Designing a small binder for a thioredoxin

A tryptophan beside the catalytic cysteines is the landmark of this site on a thioredoxin from Acidimicrobiia. The binder is a 65-residue miniprotein, and each mutant is compared with the current lead, the best design up to that point. Structures and outcomes alike are computed, not measured, with each effect judged by comparing predicted interfaces.

Target sequence: MTTRPHPTTDARFAFDVLRADQPVVVDFYADWCRSCQLLDPVLDELAADWGDRIRVVKLDVEANPHTAERYGVKGIPTLILFEAGEERDRMVNVIRRQAIEDRLGTLVP

Starting binder: DVEEEFDDEALDAASWYDNYKFYLRFFRRLRREGRLSGERARELLARIRAYKAMYLRALREEARR

Modelled complex:
Amino acid sequence: MTTRPHPTTDARFAFDVLRADQPVVVDFYADWCRSCQLLDPVLDELAADWGDRIRVVKLDVEANPHTAERYGVKGIPTLILFEAGEERDRMVNVIRRQAIEDRLGTLVP
Amino acid sequence: DVEEEFDDEALDAASWYDNYKFYLRFFRRLRREGRLSGERARELLARIRAYKAMYLRALREEARR
């Protein structure tokens, strides 16, 4: 079974993301968002390639608005890299695989 | 300037529209929940107008091609 992005919620965010033992990339999205939909297969590929090294998590901002508010999400899709419970970087409306890998390659060994 | 919040250099019209919709729905939710102060309402409406303006600009640019 390949590793896949998995959903989180406002209630589970601390457990799924902040307390994770590995870096976590969180995708803030909405079902109706075209760019978010284009990003989905990219994240599927990245999650499979990264396995346990980097966790990929998705948060639906319509169903779970509080976390998006807390982190000041200013556009969708937004990818935020968390490490040891702290935000390290964010990418707003970046959907190309190479752009994501280039940015994360400078922050996650 | 709402363009500064995006890491992709050239957003297309659809991306601007999605983000206009995101902020409009956020504004409406805060209003329903009674969490919309006068200052916050002005800030969000300014962002919504800015995103709409960028969407319309992108549509015009795409129509010229």

In the starting model, the binder's N-terminal loop runs along target residues M91 to V94. Its first helix crosses the target's W32 to S35 and V73 to I76, reaching toward E62 and E69. Mutations always refer to the binder.

1. Q: What do A10L in the N-terminal loop and F26M in the first helix do? A: The modelled interface improves, and both are carried forward. Position 10 makes no lasting contact as alanine or leucine, while M26 gives up the phenylalanine's contact with target E69. Binder Y51 also loses a hydrogen bond to the backbone of target K74. The contacts do not explain the gain, and neither mutation can be credited alone.

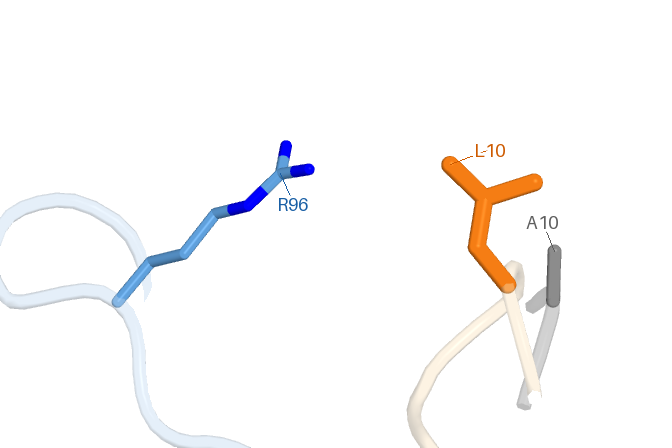
A10L is shown near target R96, with the old side chain gray, the new one orange and target residues blue. Throughout, dashed lines are the polar contacts of just the one model drawn; the text follows the consensus of the predictions, so the two can differ.

2. Q: How does the lead respond to E9D in the loop with D18E in the first helix? A: The predicted loss is large, and the mutant cannot be placed reliably on the target. Binder E9 has no regular partner, but D18 touches target C33 and hydrogen-bonds to the backbone of R34 and S35. A helix start like this one offers free NH groups to a carboxylate, so lengthening D18 is the likelier cause.

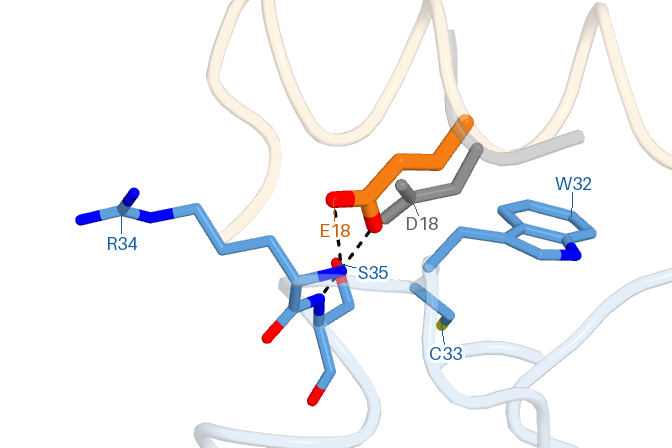
D18E is shown with target W32, C33, R34 and S35.

3. Q: What if E9D is paired with D7G, also in the loop? A: The pair is computed to be unfavorable. G7 keeps the main-chain hydrogen bonding to target V92, but loses the aspartate's own bond to that backbone and its contact with V94. Binder D9 now bonds to the backbone of target I95 and R96 and forms a salt bridge with R96, while binder S15 lets go of target S35. The new contacts apparently fail to compensate.

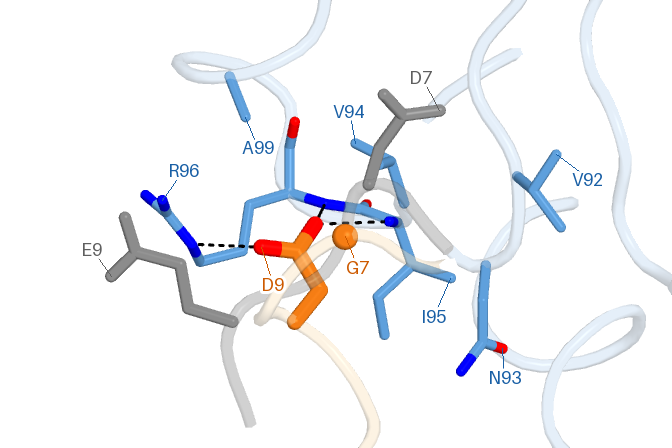
E9D and D7G are shown near target V92 to R96, with the old binder overlaid on the new pose.

4. Q: What does D7G do alone? A: Predicted affinity decreases. Where D7 holds target V92 through both main chain and side chain, glycine only grazes it. Removing the carboxylate and making the backbone more flexible probably loosens the loop's hold on the target strand.

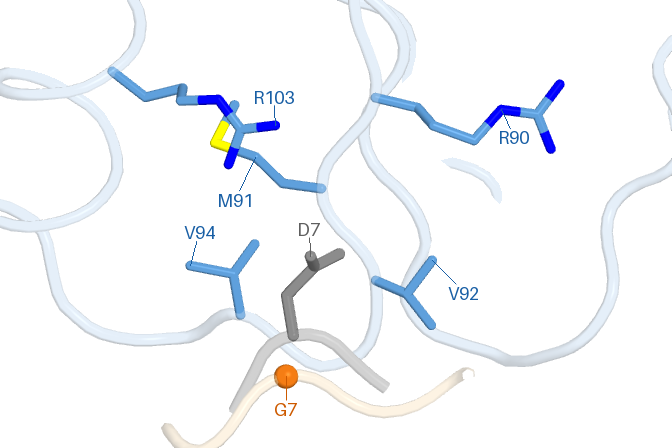
D7G is shown with target R90, M91, V92, V94 and R103.

5. Q: What is the effect of L30Y in the first helix? A: It is predicted to be harmless but no real help, and the lead stands. The leucine only brushes target E69, whereas tyrosine rests against it and adds a hydrogen bond. Such a bond at the edge of the site may be worth little more than the bonds to water it replaces.

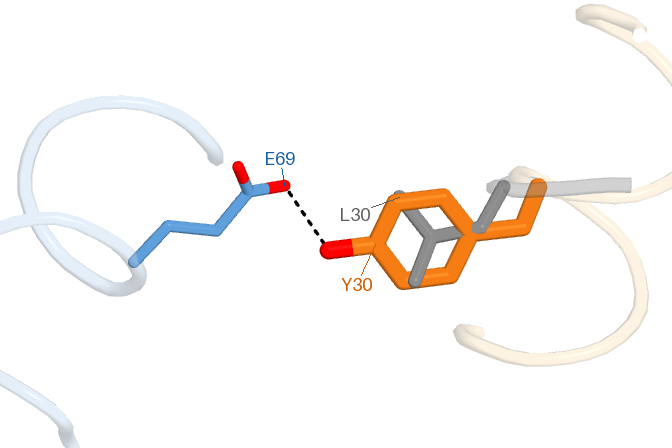
L30Y is shown beside target E69.

6. Q: How do E5N in the loop and Y23D in the first helix fare? A: They bring a predicted gain and join the current lead. Both positions withdraw to faint contact with target K74, and the tyrosine's hydrogen bond to its backbone disappears. Meanwhile binder L11, D18 and F22 pick up target N93, W32 and V73, respectively. Smaller side chains may let these neighbors settle, though the two mutations' shares cannot be separated.

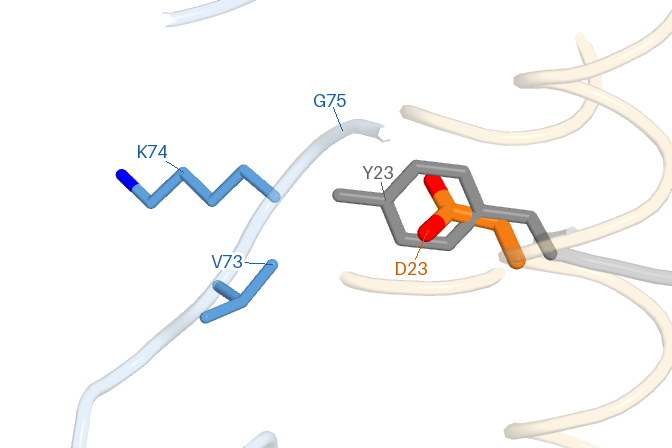
Y23D is shown with target V73, K74 and G75.

7. Q: What happens with D18E by itself? A: The modelled interface deteriorates sharply, leaving no trustworthy binding arrangement. D18 lies against target W32 and C33 and hydrogen-bonds to the backbone of R34. Glutamate keeps the charge but adds a methylene, which suggests that the carboxylate's exact reach matters.

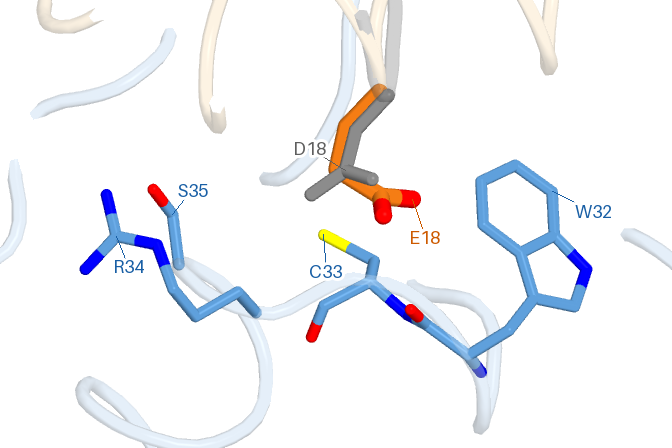
D18E is overlaid on the earlier design's pose, with target W32 to S35.

8. Q: What about reversing a loop charge with D8K? A: This is predicted to be harmful. D8 touches target N93, whereas lysine finds no stable partner, and the binder's F6 and L11 lose target V92 and N93. Other loop contacts appear, so the loop seems to rearrange. A positive charge may be a poor neighbor for target R96.

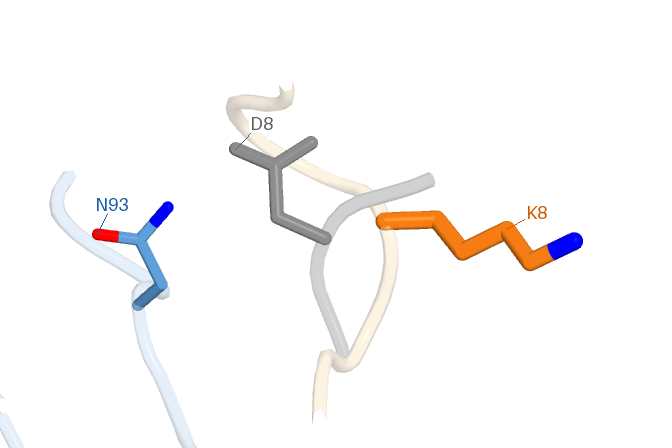
D8K is shown beside target N93.

9. Q: What comes of R35Y, in the loop after the first helix? A: Predicted affinity increases, and this mutant becomes the current lead. The arginine's salt bridge with target E69 gives way to a tyrosine lying against target H66. Binder M26 and L30 gain contact with target P65 and E69, and binder R29 bonds to the backbone of target E62. The ring plausibly seats this end of the helix better than a flexible ion pair does.

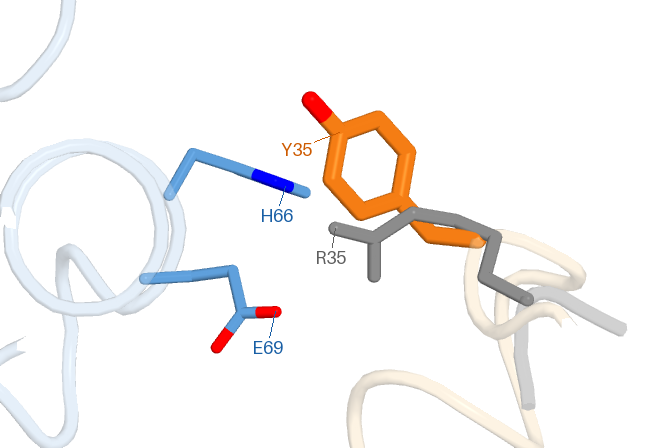
R35Y is shown with target H66 and E69.

10. Q: How does D18E behave with Y35 in place? A: It is computed to be strongly unfavorable, and no dependable complex emerges. The lead's D18 still touches target W32 and bonds to the backbone of R34. The tyrosine's contact elsewhere evidently cannot offset disturbing that fit.

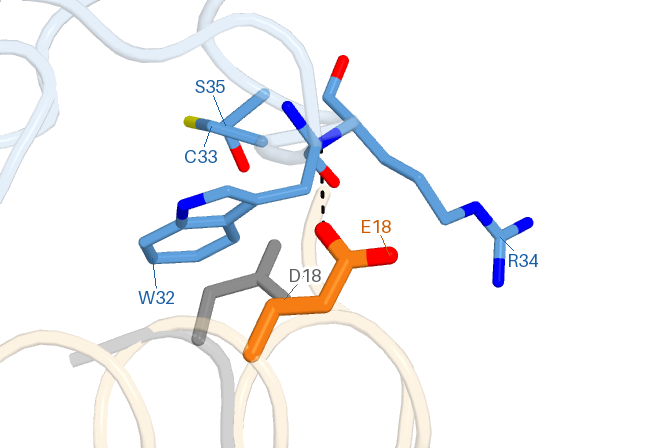
D18E is shown among target W32, C33, R34 and S35.

11. Q: What do D8E in the loop and Y51R in the second helix do together? A: The result is a predicted loss. D8 only skims the target, while E8 hydrogen-bonds with target N93, touches V94 and forms a salt bridge with R96. Binder R51 keeps the tyrosine's bond to the backbone of target K74, though it brings a like charge near that lysine. Binder F6 loses target G75, but the contacts give no clear cause.

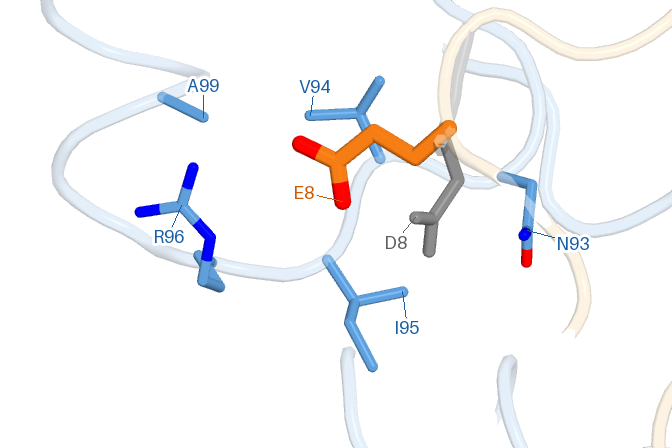
D8E is shown with target N93, V94, I95, R96 and A99.

12. Q: What if D7G and D18E are combined? A: Predicted affinity decreases steeply, and the binder's position becomes uncertain. In the lead, D7 bonds to target V92 and forms a salt bridge with R103, while D18 holds the backbone of target R34. D18E alone has a similar effect, so glycine's share cannot be read here.

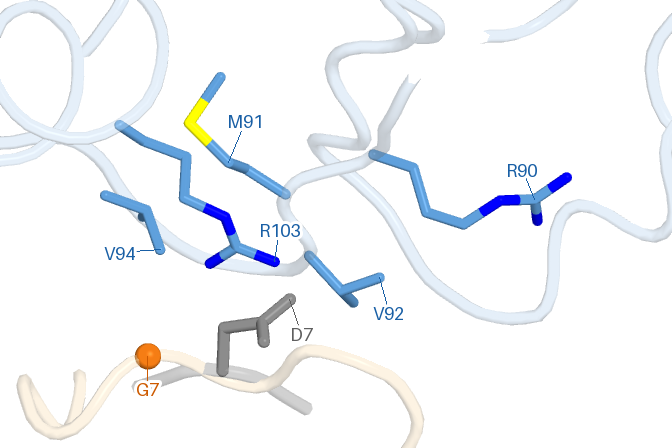
D7G is shown near target R90 to V92, V94 and R103.

13. Q: And D7G alone in this lead? A: The modelled interface deteriorates, though less than with D18E added. Glycine keeps neither the hydrogen bonds to target V92 nor the salt bridge with R103. Binder E9 reaches target V94, which seems a poor substitute for that anchor.

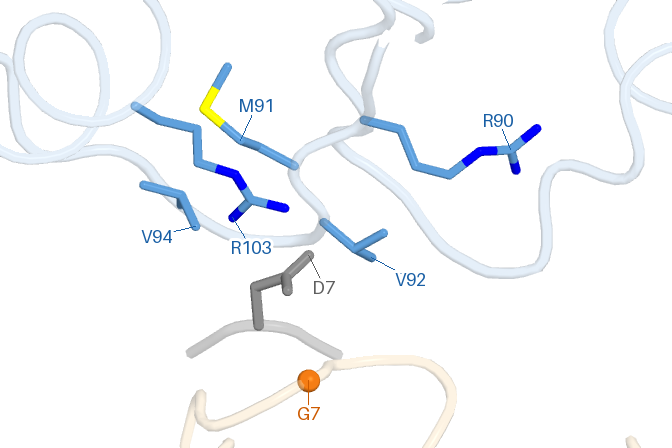
D7G is shown with target M91, V92, V94 and R103.

14. Q: How does this lead take E9D with D18E? A: The pair is predicted to be very harmful, with no credible placement on the target. Binder E9 has no lasting contact to lose, whereas D18 engages target W32 and R34. The results for D18E alone point to position 18 as sufficient cause.

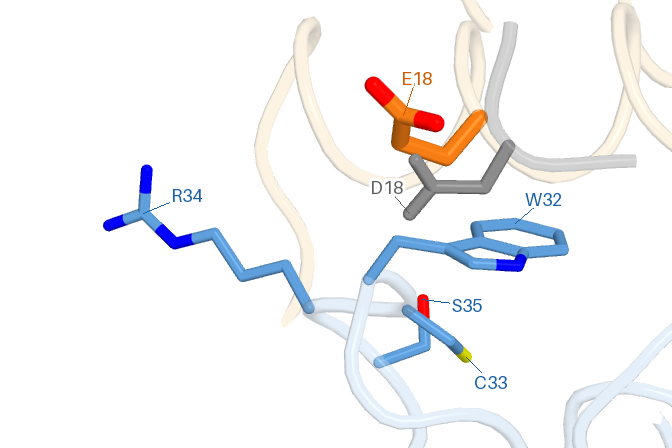
D18E is shown next to target W32 through S35.

15. Q: What if both aspartates become leucine, in D7L and D18L? A: A large predicted loss follows, and the model finds no convincing way to dock the binder. Leucine is close to aspartate in size, but its side chain cannot bond to the backbone of target V92 or R34, or pair with R103. Both sites probably need polar groups, although this mutant cannot separate them.

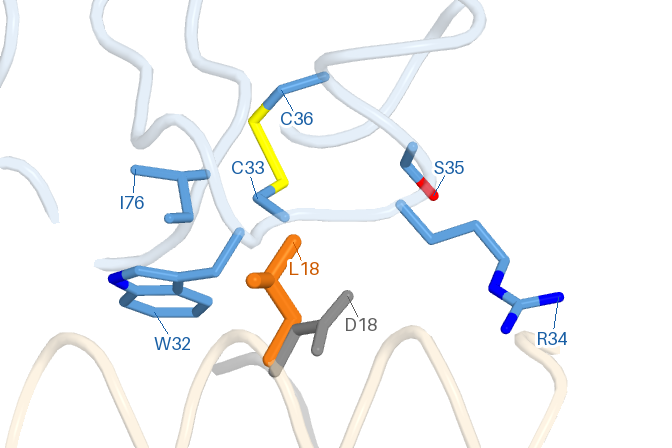
D18L is overlaid on the earlier design's pose, with target W32 to C36 and I76.

16. Q: What follows from F6N in the loop and R47H in the second helix? A: They are computed to be highly unfavorable, and the binder shifts. F6 rests against target G75 and V92, whereas N6 only grazes target R96 and A99. Binder D7 leaves target V92 for the backbone of I95 and R96. Since H47 touches target K74 as the arginine does, the missing phenyl ring is the likelier cause, though it is not tested alone.

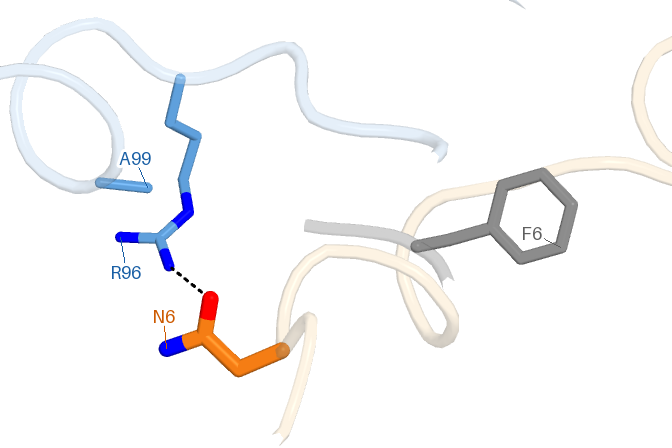
F6N is shown near target R96 and A99, with the old binder overlaid on the new pose.

The best design overall is mutant 9, which carries E5N, A10L, Y23D, F26M and R35Y. It shows a large predicted gain over the start, and its interface is modelled with confidence.

Final binder: DVEENFDDELLDAASWYDNYKFDLRMFRRLRREGYLSGERARELLARIRAYKAMYLRALREEARR

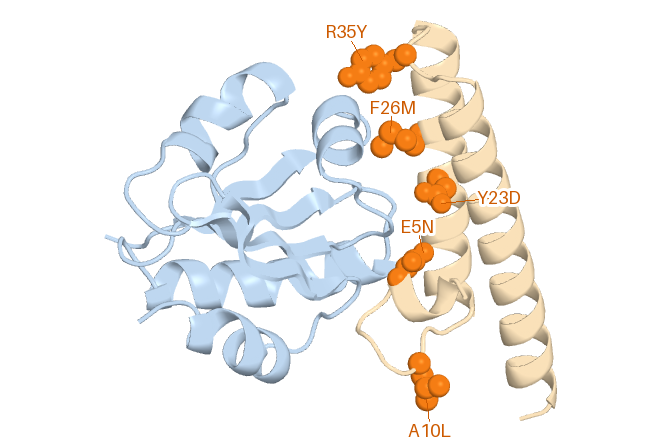
The final complex is shown with the target pale blue, the binder pale orange and side chains that differ from the start as orange spheres.

For this target, the predictions favor two precisely placed binder aspartates: D18 beside target W32 and the R34 backbone, and D7 at target V92 and R103. They also favor tyrosine at binder position 35, against target H66, and probably an aromatic ring at position 6, against target G75 and V92.

The modelled core also includes binder residues that are never varied. F22 covers target V61, V73, G75 and I76, N19 bonds to the backbone of target I76, and R25 and R29 pair with target E62.

The predictions argue against glutamate at binder position 18, glycine at 7, lysine at 8, and leucines at 7 and 18 together. Extra hydrogen bonds or salt bridges at the rim bring no predicted gain in themselves, so keeping the anchors in place comes first.